# A minibinder against a deazaflavin-dependent oxidoreductase

The starting design was a 72-residue minibinder, an N-terminal loop followed by three helices, set against a nitroreductase family deazaflavin-dependent oxidoreductase from a Chloroflexota bacterium. Every structure and binding outcome described here came from computation, with no experimental measurement.

Target sequence: MALAGDLEAVLREARELDLTTTGRVTGGPHTVELWFAYQDGHVYFLSGVSSQGRPTDWYRNLRARPSASLRVKDRDIAVEATPFDAPEAADAFVMGLFRRKYGARTVNTWYRGSPHFPVRLRVVG

Starting binder sequence: GFNLYVRPPPGEMKEFVREAIEELKKDPKKQEAIKELEELLKEFKKLKKEGNDEAFVVAEKIMEIIKKAFSQ

The predicted pose of the binder on its target:
């Protein structure tokens, strides 16, 4: 689904965004600042693990409730987590987006040897 | 427990450090490490905002302090 041109420009330009998920235990908001990539109506993340070696709280929250919101340059954007069409290719795809956005040296240095999990969010409105 | 074998992606450094500090606060002997981590996190955020690649150097220093603090 195509977005309004000004919204797409904001998503392509911004370096970071705030993701707000619904706490799976509390039911309340949980907000984190993340690097992200944007392409064709979708926002992508590479989730690491928490300091305890488990999936992050925001990742686990999205698995329990896929509806979430983003805040990018004072814009609030509704999103929904969706599975990748080709899960076996998802990591390479999102890594490619991140390399183009943040630089190949940066991405290679930080993600080599570290667990990371691709996440896809569809922009709903 | 805190898992010292895991390094966060750079976009998650802030959340990772906050989690580490919360765990370190349980031990009063870790106050110096906590103070240092708080200062380095401020520096990391400033360098990231400026687009300055020295942010990686600060991030690696943060990880070394966390590793040391949990190994003592």
């Amino acid at each position: 689904m195509a977005l309004a041109g000004d919204l797409e420009a904001v998503l392509r330009e911004a370096r970071e965004l705030d993701l707000t998920t619904t706490g799976r235990v509390t039911g309340g908001p949980h907000t984190v600042e993340l690097w992200f990539a944007y392409q064709d109506g979708h926002v992508y993340f590479l989730s690491g693990v928490s300091s305890q070696g488990r999936p992050t709280d925001w990742y686990r929250n999205l698995r329990a409730r896929p509806s979430a919101s983003l805040r990018v340059k004072d814009r609030d954007i509704a999103v929904e987590a969706t599975p990748f069409d080709a899960p076996e290719a998802a990591d390479a795809f999102v890594m490619g987006l991140f390399r183009r956005k943040y630089g190949a040296r940066t991405v290679n240095t930080w993600y080599r040897g570290s667990p990371h999990f691709p996440v896809r969010l569809r922009v709903v409105g | 427990g805190f898992n010292l074998y895991v390094r966060p992606p750079p976009g998650e450094m802030k959340e990772f450090v906050r989690e580490a500090i919360e765990e370190l606060k349980k031990d009063p002997k870790k106050q110096e490490a906590i103070k240092e981590l708080e200062e380095l996190l401020k520096e990391f955020k400033k360098l990231k905002k400026e687009g300055n690649d020295e942010a990686f150097v600060v991030a690696e220093k943060i990880m070394e302090i966390i590793k040391k603090a949990f190994s003592q």

The binder spanned two neighboring patches. At the first, around the target's helical residues Trp110 and Tyr111, it presented Arg7 and Pro9 from its N-terminal loop, Pro10 and Met13 from helix 1, and Phe56 and Ala59 from helix 3. At the second, the target loop from Gly48 to Gly53, it brought in Phe2, Asn3, Val6, Glu12, Phe16 and Glu19. Off to one side, binder Lys48 formed a salt bridge with target Glu16.

Each variant was compared with the parent sequence, meaning the best design up to that point.

## The surface around target Trp110 and Tyr111

Phe56→Pro, in the binder's helix 3, was predicted to destabilize the complex. The phenyl ring had rested against target Thr106 and Trp110, and without it the binder could not be placed reliably. Proline offers much less nonpolar surface and lacks the amide hydrogen that a helix uses for hydrogen bonding, so either the contact or the helix may have suffered.

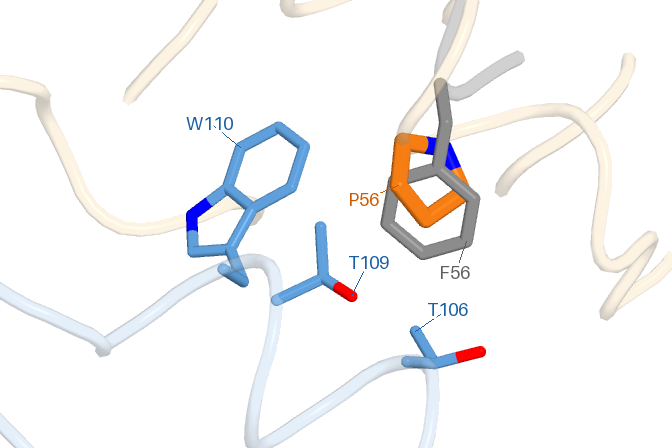
Phe56→Pro beside target Thr106, Thr109 and Trp110, with the old side chain gray, the new one orange and target residues blue. Throughout, dashed lines are the polar contacts of just the one model drawn; the text follows the consensus of the predictions, so the two can differ.

Pro9→Leu, at the end of the N-terminal loop, left predicted binding about the same. Proline had touched target Gly48 and Tyr111, and the longer leucine also reached Leu46, Ser47 and His116. Binder Gly1 gained a backbone hydrogen bond to target Gln52, while binder Phe16 lost touch with target Ser50. There was evidently room for leucine, but the wider contact brought no net gain, and the mutation was not kept.

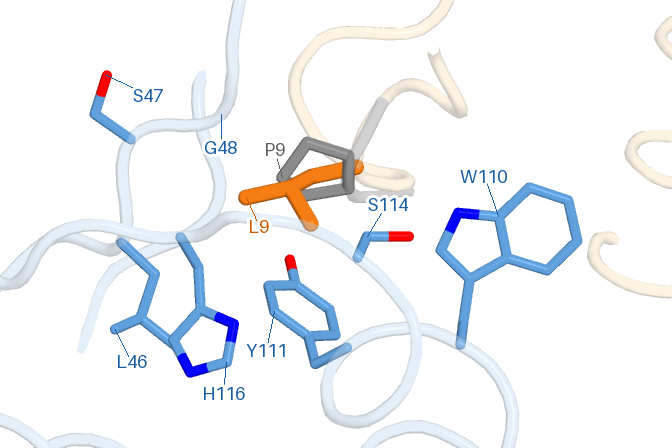
Pro9→Leu among target Leu46, Ser47, Gly48, Trp110, Tyr111, Ser114 and His116.

## Along the target loop from Gly48 to Gly53

A variant combining Phe2→Trp in the N-terminal loop with Glu15→Pro and Glu19→Arg in helix 1 was predicted to bind more weakly. In the parent, Phe2 had leaned on target Ser51, Glu15 had grazed target His30 and Val32, and Glu19 had hydrogen-bonded to Ser51 while lying near the like-charged target Asp57. Arginine might have suited that acidic neighbor, but no dependable arrangement emerged. A proline within the helix was a plausible culprit, although the mutations could not be separated.

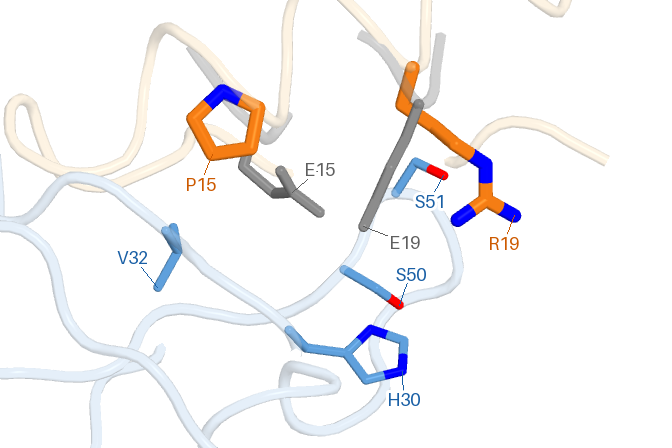
Glu19→Arg and Glu15→Pro near target His30, Val32, Ser50 and Ser51.

Glu12→Arg and Phe16→Leu in helix 1, together with Lys48→Arg in helix 2, were also predicted to weaken binding. Glu12 had lain against target Leu34 and Ser47 and hydrogen-bonded to the Gly48 backbone. Phe16 had covered target Ser50 and Ser51, and Lys48 had paired with target Glu16. The variant's position on the target was uncertain. The charge reversal at position 12 was the most drastic chemical change, replacing a hydrogen-bond acceptor with a long donor, but it was not tested alone.

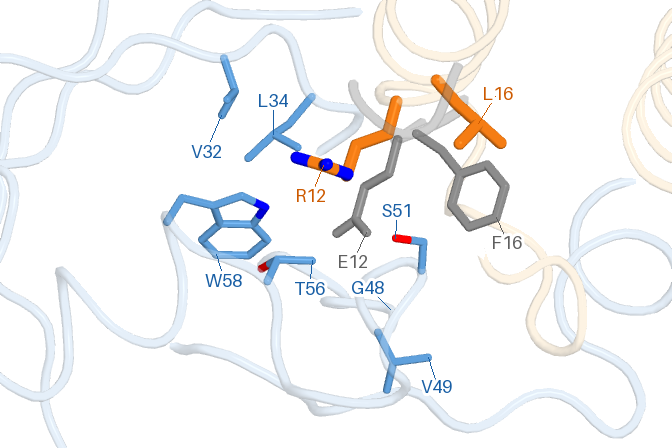
Glu12→Arg and Phe16→Leu with target Val32, Leu34, Gly48, Val49, Ser51, Thr56 and Trp58.

With Asn3→Asp, in the N-terminal loop, predicted binding was essentially unchanged. Asparagine had made a backbone-to-backbone hydrogen bond with target Ser51 and touched Gln52 and Gly53. Aspartate held no lasting contact, and binder Phe2 came away from Ser51 too. The tip of the loop therefore seemed to contribute little. Asn3 stayed in the parent.

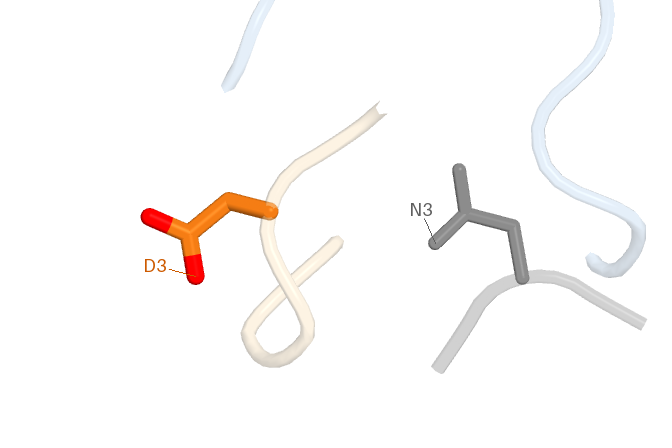
Asn3→Asp, with the old binder laid onto the new pose and no target residue near enough to draw.

Weaker binding was predicted when Phe16→Gln in helix 1 was joined by Ala59→Phe and Glu60→Ala in helix 3. Glu60 had made no consistent contact, but the other mutations disturbed both patches: a flexible polar chain replaced the ring over target Ser50 and Ser51, and a bulky ring replaced the methyl group against target Trp110. Either could have explained why no clear binding mode was found.

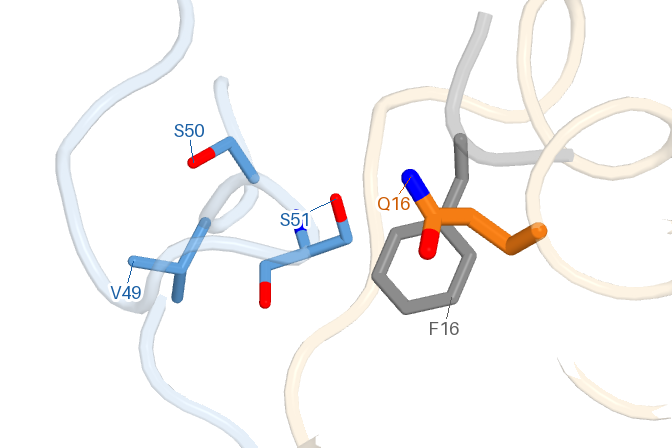
Phe16→Gln next to target Val49, Ser50 and Ser51.

## The N-terminal loop and the binder's third helix

Arg7→Ile, in the N-terminal loop, was predicted to stabilize the complex. Arginine had lain against target Trp110 and hydrogen-bonded to its backbone, whereas isoleucine only brushed Trp110 and Ser114. Elsewhere, binder Glu15 gained a hydrogen bond to target His30, though it also approached the acidic target Asp57, and binder Lys48 gained a salt bridge to target Glu33. Binder Pro10 lost contact with target Tyr111, and binder Glu12 with target Leu34.

The local contacts did not explain the improvement. Isoleucine branches close to the backbone, and may have restricted the loop in a way that let the whole binder settle differently. This variant became the parent sequence.

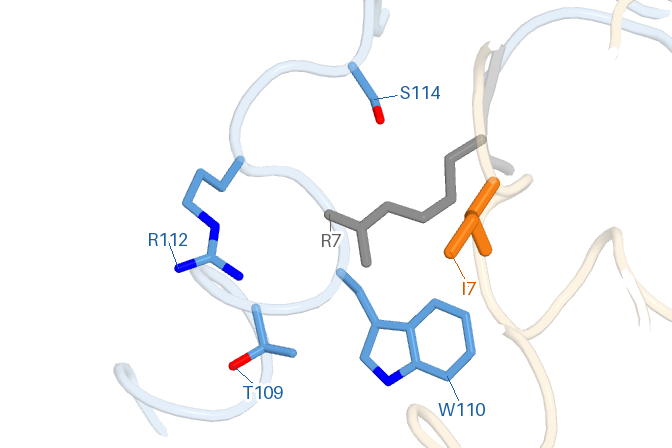
Arg7→Ile alongside target Thr109, Trp110, Arg112 and Ser114.

Ile65→Val, farther along helix 3, made no appreciable difference to predicted binding. Neither residue kept contact with the target, and the binder apparently tolerated losing a methylene group there. The parent retained isoleucine.

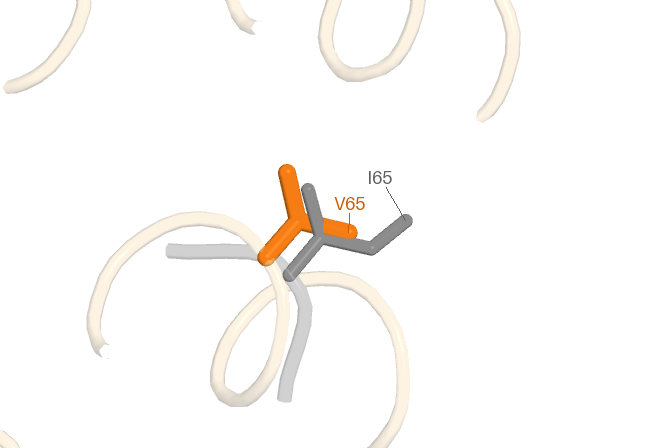
Ile65→Val, with no target residue within drawing distance.

## The helical faces of the interface

For Glu12→Gly, in helix 1, the prediction was weaker binding. In the current parent, the glutamate had hydrogen-bonded to the target's Gly48 backbone and to Trp58, and had nestled against Thr56. Glycine preserved none of this. Binder Lys14 gained a salt bridge to target Glu33 and binder Lys48 met target Trp35, but binder Asn3, Glu15 and Phe16 lost their respective contacts with target Gly53, His30 and Ser50. The carboxylate appeared to be an anchor, although glycine's poor helix propensity could have added to the cost.

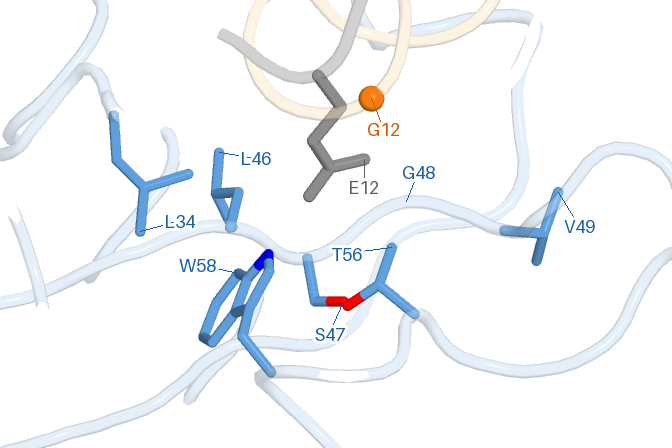
Glu12→Gly amid target Leu34, Leu46, Ser47, Gly48, Val49, Thr56 and Trp58.

Ala59→Val, in helix 3, was predicted to destabilize the complex. Alanine had sat directly against target Trp110, and with valine the binder found no convincing placement. Together with the earlier variant containing phenylalanine here, this suggested that there was little room beyond a methyl group.

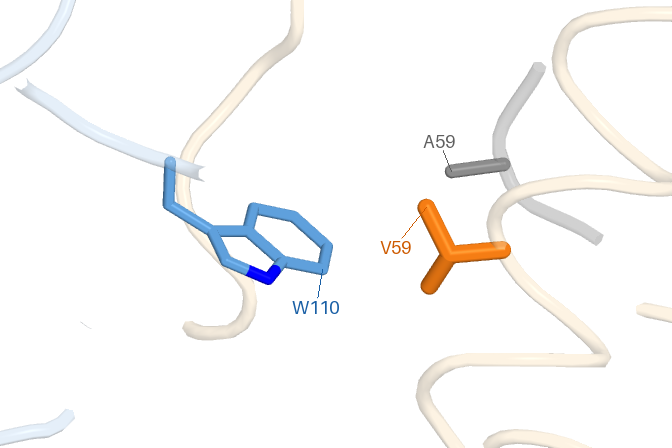
Ala59→Val facing target Trp110.

The combination of Phe2→Trp in the loop with Met13→Val and Glu19→Ser in helix 1 was predicted to bind more weakly. Tryptophan touched target Ser51 as phenylalanine had. Val13 met target Trp110, which Met13 no longer did consistently in this parent, and binder Ile7 closed in on it too. Ser19 removed the charge near target Asp57, but gave up the hydrogen bond to Ser51 and scarcely reached that residue. As in the Glu12→Gly variant, contacts with target Gly53, His30 and Ser50 disappeared. Added contact at Trp110 seemingly could not offset the losses on the other side.

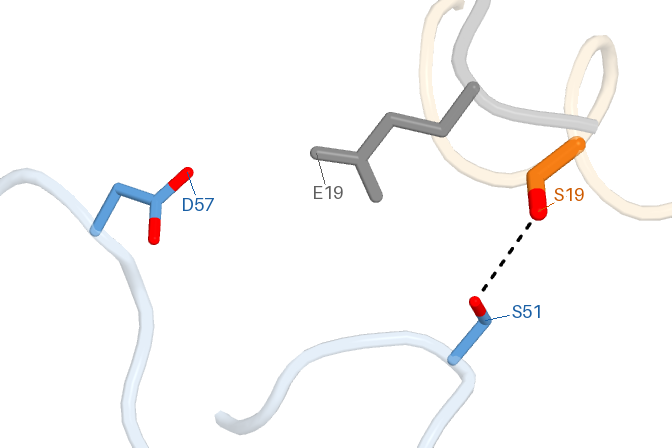
Glu19→Ser near target Ser51 and Asp57.

## The junction of the N-terminal loop and helix 1

Pro8→Val, in the loop, lowered predicted affinity. Proline had only skimmed target Trp110, yet the variant could not be positioned with any certainty. So slight a contact hardly accounted for this, and the ring may have mattered more for holding the backbone in shape.

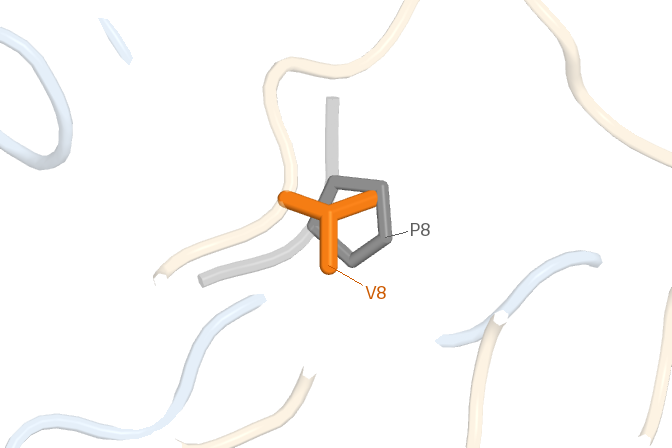
Pro8→Val, shown without target residues because none was close enough.

A variant carrying Pro9→Leu in the loop, Glu19→Val in helix 1 and Gln31→Ala in helix 2 was predicted to bind far more tightly. Leu9 kept the proline's contacts with target Gly48 and Tyr111 and added Trp110 and Ser114. Around it, the binder's Ile7 and Pro8 formed backbone hydrogen bonds to target Ser114 and Trp110, respectively, and its Pro10 regained target Tyr111.

Val19 exchanged the hydrogen bond to target Ser51 for nonpolar contact and removed a negative charge near target Asp57. Binder Glu15 also left the vicinity of Asp57, losing its bond to target His30, and binder Lys48 parted from target Glu33. Position 31 stayed clear of the target.

Closer seating of the loop and reduced repulsion were reasonable explanations, but no single mutation could be credited. Pro9→Leu alone had been neutral in the starting design, so any benefit from it probably depended on Ile7 or on the accompanying mutations. All three passed into the new parent sequence.

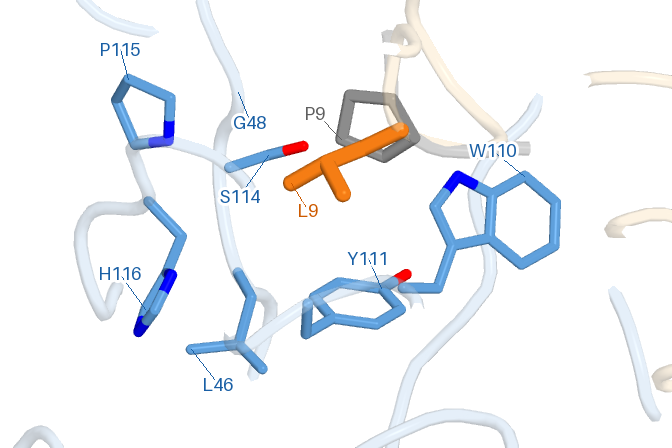
Pro9→Leu surrounded by target Leu46, Gly48, Trp110, Tyr111, Ser114, Pro115 and His116.

Tyr5→Gly, earlier in the loop, was predicted to stabilize the complex further. Neither residue engaged the target steadily. Binder Glu15 came to rest against target Ser50, while a salt bridge between binder Lys14 and target Glu33 was lost. The effect was presumably indirect, perhaps because glycine allowed a backbone turn that tyrosine disfavored. The mutation was carried forward.

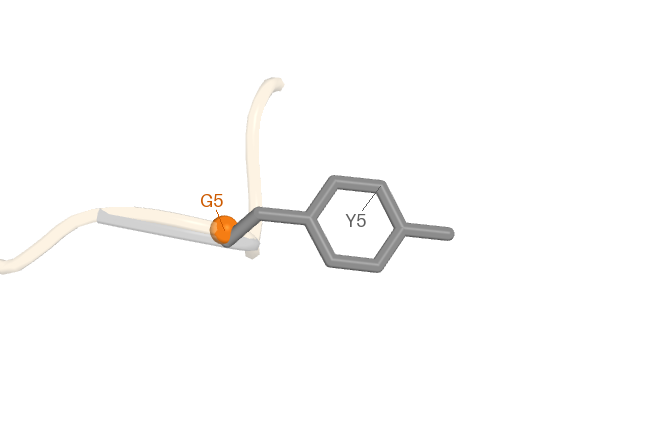
Tyr5→Gly, with no target residue close enough to appear.

## Across both target patches

Pro10→Gln and Glu12→Gly in helix 1, with Ala55→Ile in helix 3, were predicted to destabilize the complex severely. Pro10 had fitted against target Trp35, Trp110 and Tyr111, Glu12 had bonded to target Gly48 and Trp58, and Ala55 had adjoined Trp110. No trustworthy model of the complex resulted. Glu12→Gly had already been unfavorable alone, and a polar chain among the aromatic rings or extra bulk beside Trp110 may have compounded the loss.

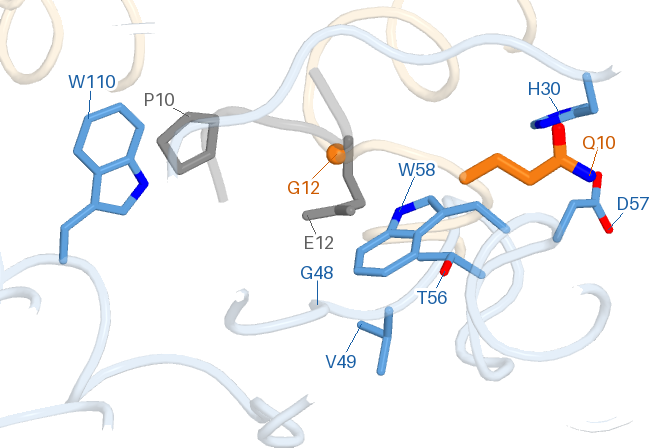
Pro10→Gln and Glu12→Gly, with the variant laid onto the earlier design's pose, near target His30, Gly48, Val49, Thr56, Asp57, Trp58 and Trp110.

Much weaker binding was predicted for Pro8→Phe in the loop, Phe16→Ala in helix 1 and Asp53→Phe in helix 3. Pro8 had supplied a backbone hydrogen bond to target Trp110, Phe16 had covered target Ser50 and Ser51, and Asp53 had lightly touched target Thr106. How this variant would sit remained unresolved. The result agreed with earlier losses involving positions 8 and 16, without showing which mattered more.

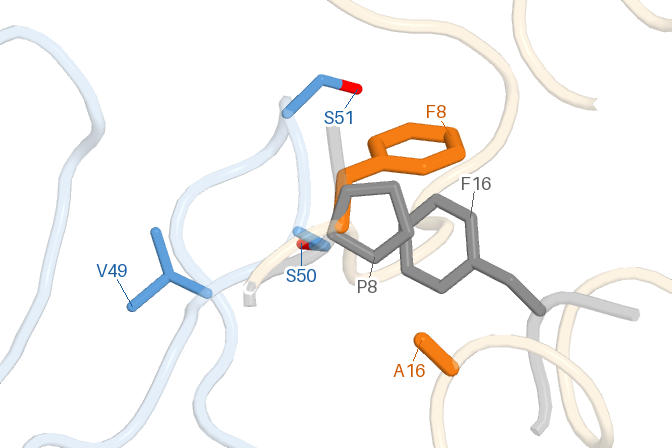
Phe16→Ala and Pro8→Phe, with target Val49, Ser50 and Ser51.

A variant with Leu9→Tyr in the N-terminal loop, Phe44→Leu in helix 2 and Gly51→Ala in the loop before helix 3 was predicted to bind far more weakly. Tyrosine kept the leucine's contacts, reached target Ser47, and hydrogen-bonded to target His116 and the backbones of Tyr111, Ser114 and Pro115. Binder Ala51 pressed closer to target Arg15 and Tyr102, and binder Ala59 touched target Trp110.

However, Leu44 largely relinquished the contact that Phe44 had made with Trp110. Binder Ile7 lost its backbone bond to target Ser114, and binder Glu12 and Glu15 lost close contact with target Gly48 and Ser50, respectively. The new hydrogen bonds may not have repaid the burial of a hydroxyl group, or the other mutations may have unsettled the helices. A better-connected side chain did not ensure a better predicted complex.

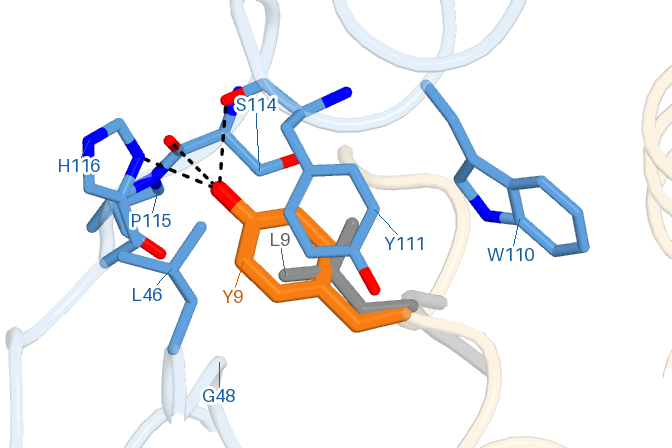
Leu9→Tyr among target Leu46, Gly48, Trp110, Tyr111, Ser114, Pro115 and His116.

On its own, Pro10→Phe was predicted to weaken binding greatly. Proline had begun helix 1 while fitting against target Trp35, Trp110 and Tyr111, and phenylalanine yielded no credible docking arrangement. Since the glutamine-containing variant had also fared badly, the site probably depended on proline's compact shape and fixed backbone, with hydrophobicity alone being insufficient.

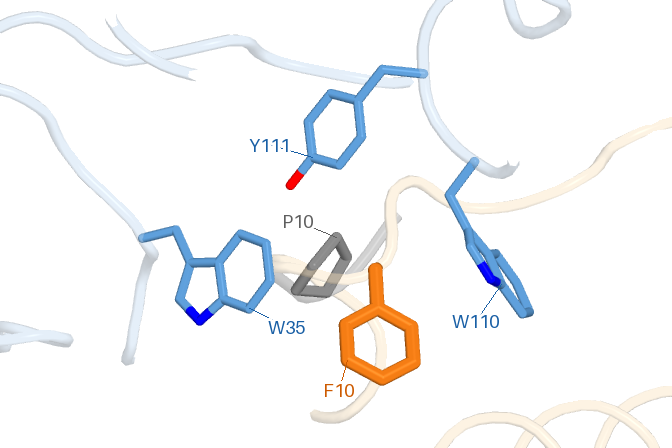
Pro10→Phe against target Trp35, Trp110 and Tyr111.

## The resulting interface

The best design was the parent established by Tyr5→Gly, which also carried Arg7→Ile, Pro9→Leu, Glu19→Val and Gln31→Ala. It was predicted to bind far more tightly than the starting design, with a confidently modelled interface.

Final binder sequence: GFNLGVIPLPGEMKEFVRVAIEELKKDPKKAEAIKELEELLKEFKKLKKEGNDEAFVVAEKIMEIIKKAFSQ

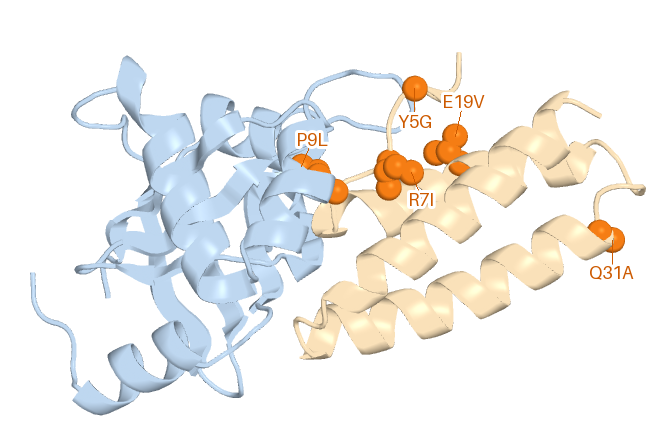
The whole final complex, with the target pale blue, the binder pale orange and side chains that differ from the start as orange spheres.

The predictions favored a close, mostly nonpolar fit around target Trp110 and Tyr111. On the binder, this meant prolines at positions 8 and 10, isoleucine at 7 and, in that setting, leucine at 9, with the loop backbone hydrogen-bonded to target Trp110 and Ser114. Binder Phe44, Phe56 and the small Ala55 completed the enclosure of Trp110, and position 59 did best as alanine. Glycine was preferred to tyrosine at position 5, despite making no steady contact.

At the other patch, the predictions favored a carboxylate at binder position 12 to bond with target Gly48 and Trp58. Binder Phe16 covered target Ser50 and Ser51, though it was never mutated alone. Binder Glu15 hydrogen-bonded to Ser51, binder Lys48 paired with target Glu16, and the best design had an uncharged valine at position 19, where glutamate had lain near target Asp57.

The changes to avoid, according to these predictions, were replacing binder Pro8 or Pro10, removing Glu12, enlarging Ala59 and putting proline in place of Phe56. Added contacts were no guarantee of tighter predicted binding, particularly when existing ones were lost in exchange.